# A helical minibinder against a Bacillus HNH endonuclease

The starting design was a 65-residue minibinder that laid two helices against a Bacillus HNH endonuclease, or possibly one domain of it.

Target: MDQETEDAFLNLQLKKKEQWYCDFCGEIIESDKEGMFQWDSDLDLKAINFRIVHHKTVKQCHPKNNERHLSDGHLHWYTGSEGLSDLLTFKHKYKLDLLEFDEIIRRLHVDYYEEARKYFAISRNNGDEHDVYEIGDYSQAALKSIIRKYGKKVW

Starting binder: NEEQRRLLRLGLVRFEHYSGQFQRSAAVALAAGGTDPALEAEALEDAESLIDAVPDFIRRYRAAA

Nothing was measured at the bench; all structures and binding effects were computed.

On binder helix 1, E3, R6, L7, L10 and V13 covered the target's L43 and L45. Binder R14, H17 and Y18 hydrogen-bonded to the target's L70–D72 strand, while R6 and R24 formed salt bridges with target D44 and D86. On helix 2, E42, E45 and D46 met target H55, K56, H74 and H76, and R60 reached the target's N66–H69 loop.

Each step was made on the current lead and compared with it, and only improvements were carried forward.

## Step 1: S25Q and R60L

Once S25Q and R60L were introduced, the predicted interaction weakened. Q25 settled against target W77, but L60 gave up arginine's hydrogen bonds to the target's N66 and E67 backbone and only grazed H69. Either substitution could have been responsible.

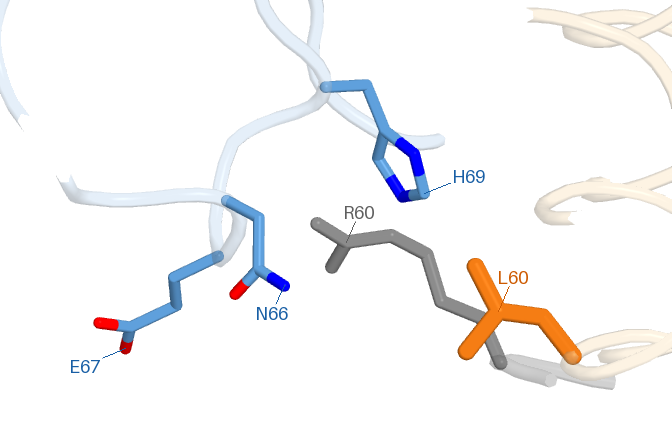
R60L beside target N66, E67 and H69, with the old side chain gray, the new one orange and target residues blue. Each close-up shows one of several predicted models, with close polar atoms joined by dashes; the text goes by what most predictions agree on, which may be fewer bonds.

## Step 2: E45L and R60K

E45L with R60K appeared inconsequential for predicted binding and was not kept. The new leucine lost a hydrogen bond to target H55 and a salt bridge to K56. Binder S49 gained a bond to that lysine, perhaps compensating, and K60 still held the target's N66 backbone.

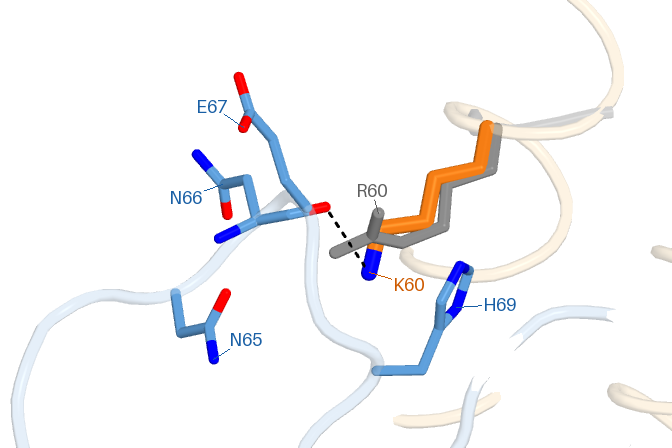
R60K beside target N66, E67 and H69.

## Step 3: V13Q and R60Y

In the V13Q and R60Y variant, predicted recognition of the target was better, and it became the current lead. Q13 rested on target Y94, while binder R9 picked up contact with target L45. Y60 preserved the bond to target N66 and the packing on H69, which may suit an aromatic ring.

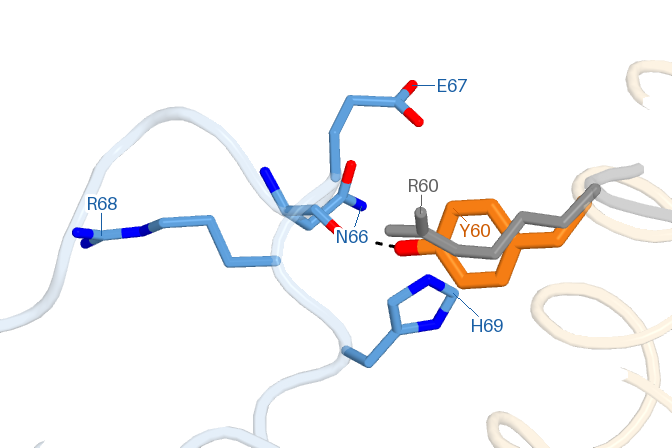
R60Y against the target's N66–H69 loop.

## Step 4: Y18Q and E45Q

Y18Q and E45Q were predicted to make a looser binder. Q18 lost tyrosine's hydrogen bonds to the backbone and side chain of target D72, and Q45 lost the bond to target H55. A new bond from binder Q21 to the D72 backbone apparently could not compensate.

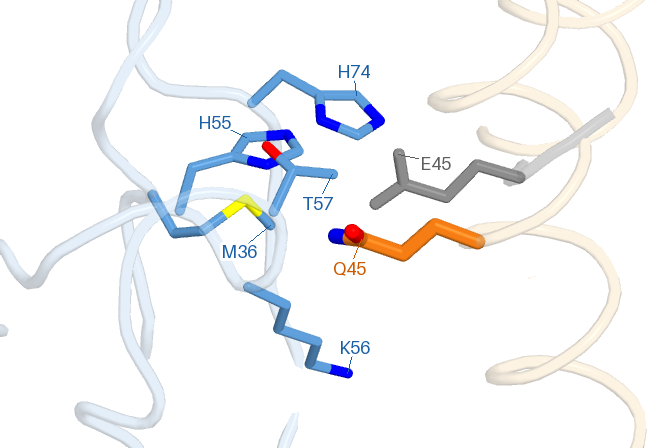
E45Q near target H55, K56 and H74.

## Step 5: L7Q and Q21W

With L7Q and Q21W in place, the modelled interaction weakened. Q7 added a hydrogen bond to target H69, and W21 spread over target W77, Y78 and D86. Binder R24, however, lost its packing on W77, suggesting that the bulky indole displaced a useful neighbour.

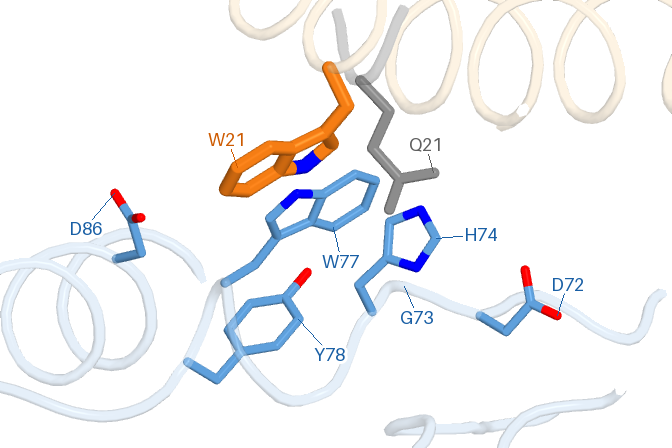
Q21W near target W77, Y78 and D86.

## Step 6: L10F and Y18R

L10F with Y18R appeared detrimental to predicted binding. F10 shifted from target H69 toward S41–L43, and binder Y60 also lost its packing on H69. R18 replaced tyrosine's hydrogen bonds to target D72 with a salt bridge, so complementary charge may not be enough there.

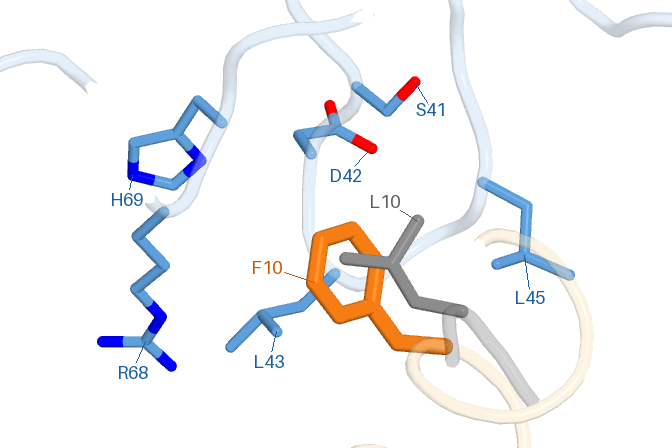
L10F among target S41, L43, L45 and H69.

## Step 7: Y18W and E42P

In the Y18W and E42P variant, computed recognition was far poorer. No reliable bound arrangement emerged, so contacts offered no explanation. Tryptophan lacks tyrosine's hydroxyl, and proline may have distorted helix 2 where it met target H74 and H76.

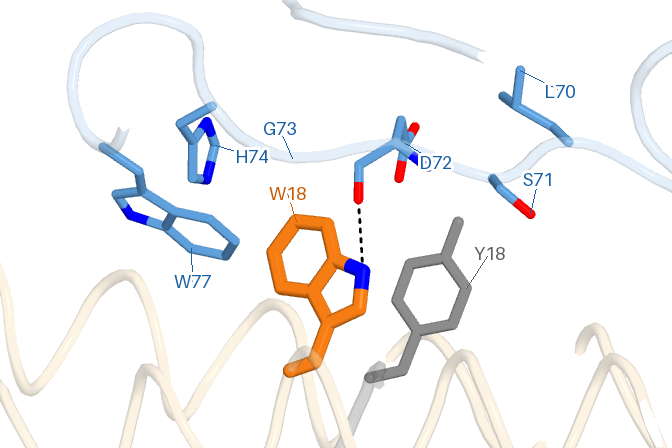
Y18W with target S71, D72 and G73.

## Step 8: F15R and Y60R

F15R and Y60R were expected to make a far looser binder. The variant could not be placed on the target with confidence. F15 had made no stable contact and arginine had occupied position 60 originally, so the old contacts did not explain so large a loss.

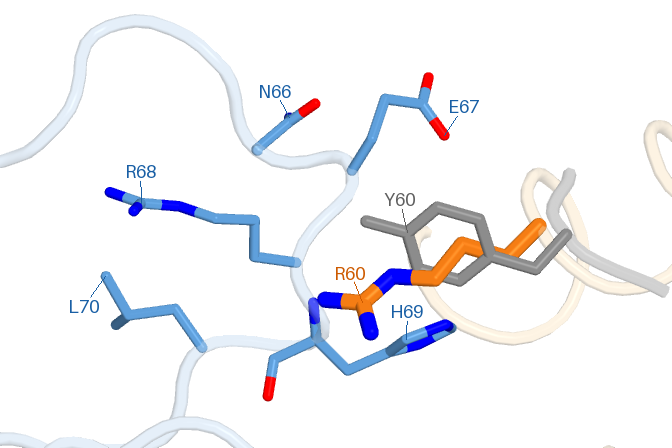
Y60R, overlaid on the earlier design's pose, beside target N66–L70.

## Step 9: F15R, E45Y and P55R

Once F15R, E45Y and P55R were introduced, the predicted interaction strengthened, and this variant became the current lead. Y45 lay across target M36, H55, K56, T57 and H74, a broader surface than glutamate had covered. Neither arginine engaged the target steadily, though removing proline may have stabilized helix 2. No single substitution could be credited.

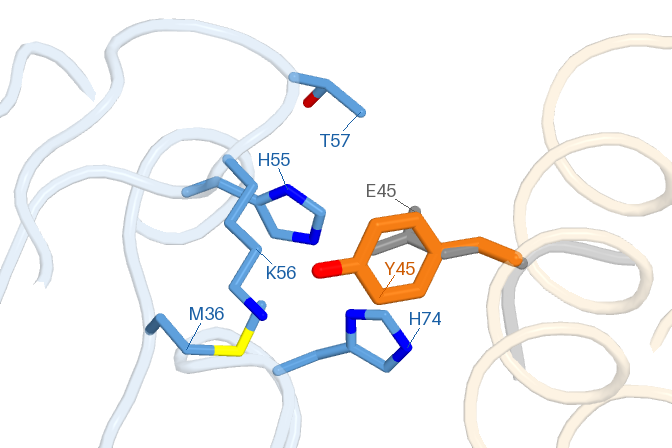
E45Y among target M36, H55, K56, T57 and H74.

## Step 10: R14S and Y18N

R14S with Y18N appeared harmful to modelled binding. S14 bonded to target H69 instead of the L70 backbone, and N18 lost hold of target D72. Both side chains were probably too short to reach the strand.

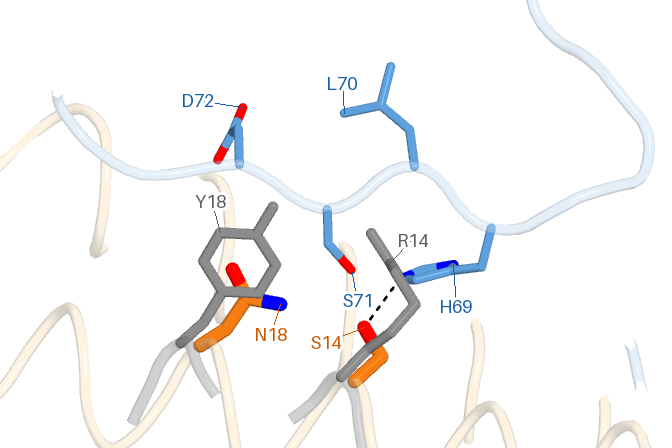
R14S and Y18N along target H69–D72.

## Step 11: L10S and E42Y

In the L10S and E42Y variant, predicted recognition was much poorer, and no dependable complex was found. Serine may have left target L45 without a hydrophobic partner, or tyrosine may have fitted badly beside target H74 and H76.

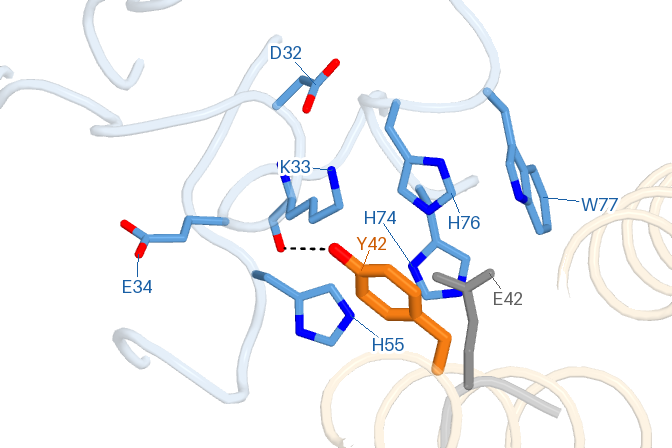
E42Y with target H55, H74 and H76.

## Step 12: Q13W and D46N

Q13W and D46N made a far looser binder in the model. The contacts did not explain this: W13 still touched target L45 and Y94, and N46 still bonded to target H74. Added bulk or the lost negative charge may have mattered.

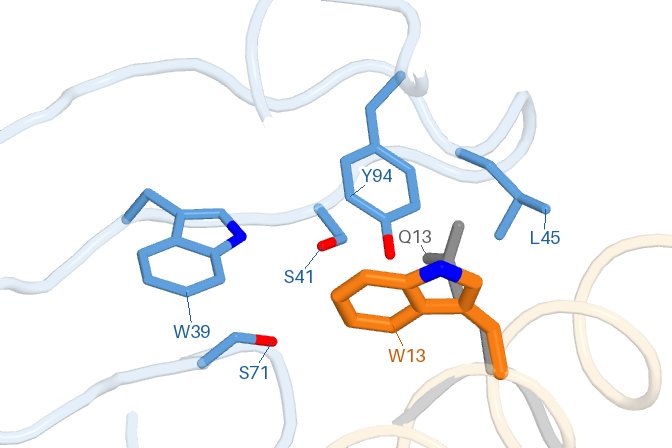
Q13W near target W39, L45 and Y94.

## Step 13: L10H and R24F

After L10H and R24F were introduced, the computed interaction weakened sharply. F24 stayed on target W77 but could not form the salt bridge to D86. H10 kept leucine's partners, although its polar ring was probably a poorer match for target L45.

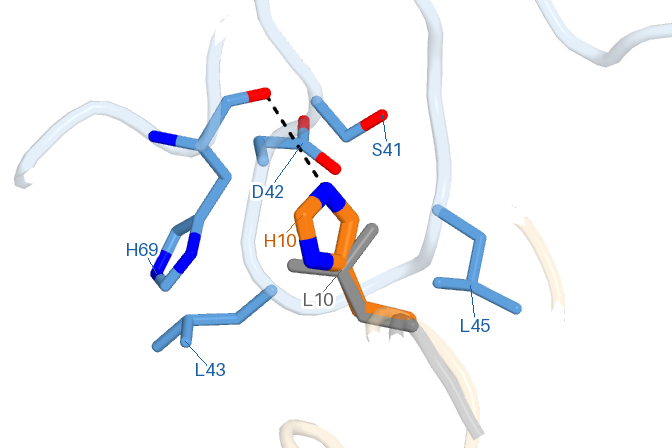
L10H near target S41, L45 and H69.

## Step 14: L10A and R14E

L10A with R14E appeared unfavourable for predicted binding. The small alanine only brushed target L45 and H69, likely leaving that patch underfilled. E14 bonded to target S71 in place of the L70 backbone.

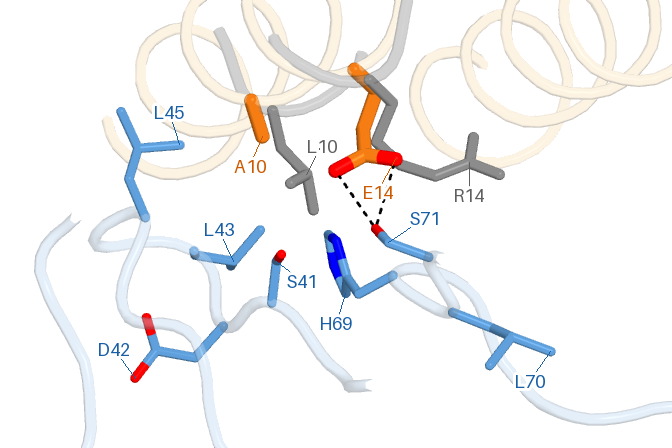
L10A and R14E near target L45, H69, L70 and S71.

## Step 15: E3L and Q13V

In the E3L and Q13V variant, modelled recognition was poorer. L3 touched target L43 as glutamate had, while V13 kept target L45 but lost Y94. Together with step 3, this hinted that glutamine suited position 13 better than valine.

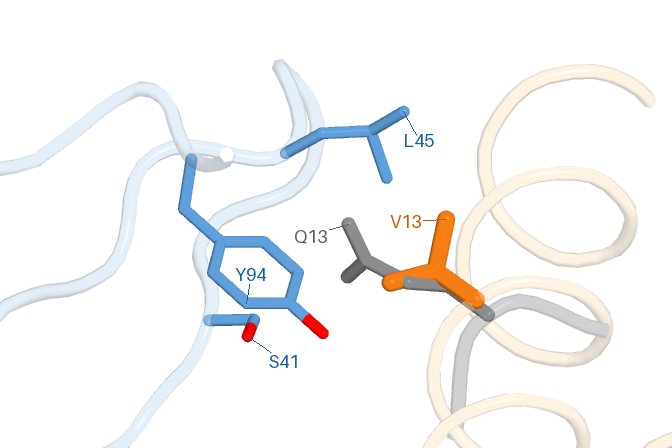
Q13V near target S41, L45 and Y94.

## Step 16: A29F and Y60L

A29F and Y60L were predicted to make a tighter binder, which became the current lead. Neither new residue made lasting contact, and tyrosine's hold on target H69 disappeared. The benefit may have been indirect, since binder R14 now packed on H69 and binder E42 on target H76.

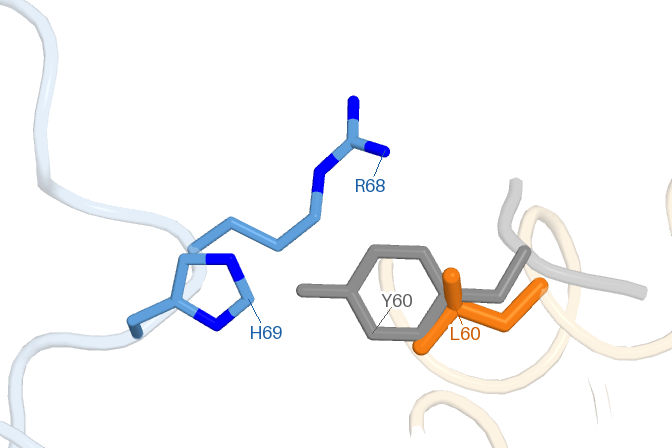
Y60L beside target R68 and H69.

## Step 17: R14H, R24Q and R59E

Once R14H, R24Q and R59E were introduced, the predicted interaction weakened. H14 exchanged backbone bonds to target R68 and L70 for a bond to S71, and Q24 lost the salt bridge to target D86. R59E removed a positive charge near R68, but any relief was apparently outweighed.

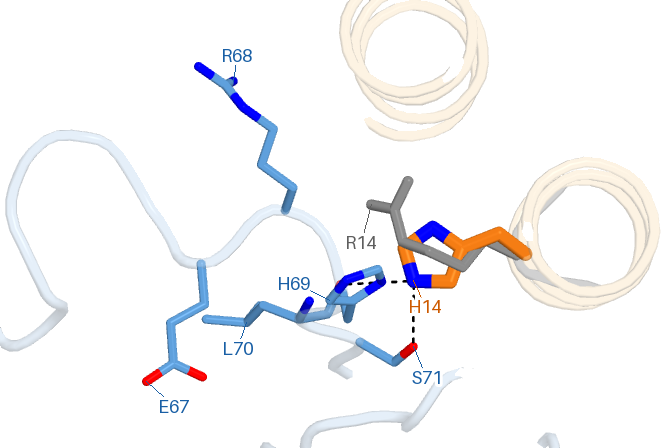
R14H along target R68–S71.

## The final design

The best design came from step 16 and was predicted to bind far better than the start. It carried V13Q, F15R, A29F, E45Y, P55R and R60L.

Final binder: NEEQRRLLRLGLQRREHYSGQFQRSAAVFLAAGGTDPALEAEALYDAESLIDAVRDFIRLYRAAA

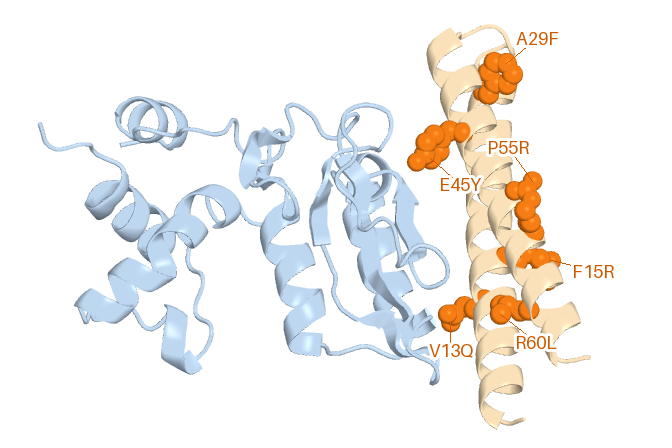
The final complex, with the target pale blue, the binder pale orange and side chains changed from the start as orange spheres.

## What this target wants from a binder

Because substitutions always came in groups, the preferences at single positions are inferences. On helix 1, the predictions favored leucines at 7 and 10 over target L43 and L45, and glutamine at 13 against target Y94. They favored long hydrogen-bond donors, R14 and Y18, for the target's R68–D72 stretch, and R24 for target W77 and D86. Binder R6 and H17 kept their contacts but were never varied.

On helix 2, the predictions favored tyrosine at 45 across the target surface around H55 and K56, with acidic E42 and D46 bonding to target H76 and H74. Binder position 60 needed no direct contact in the final design.

The predictions disfavored variants that replaced binder L10 or Y18, shortened R14, neutralized R24 or D46, put tryptophan at 13 or 21, or put proline or tyrosine at 42. Extra contacts alone did not reliably improve predicted binding.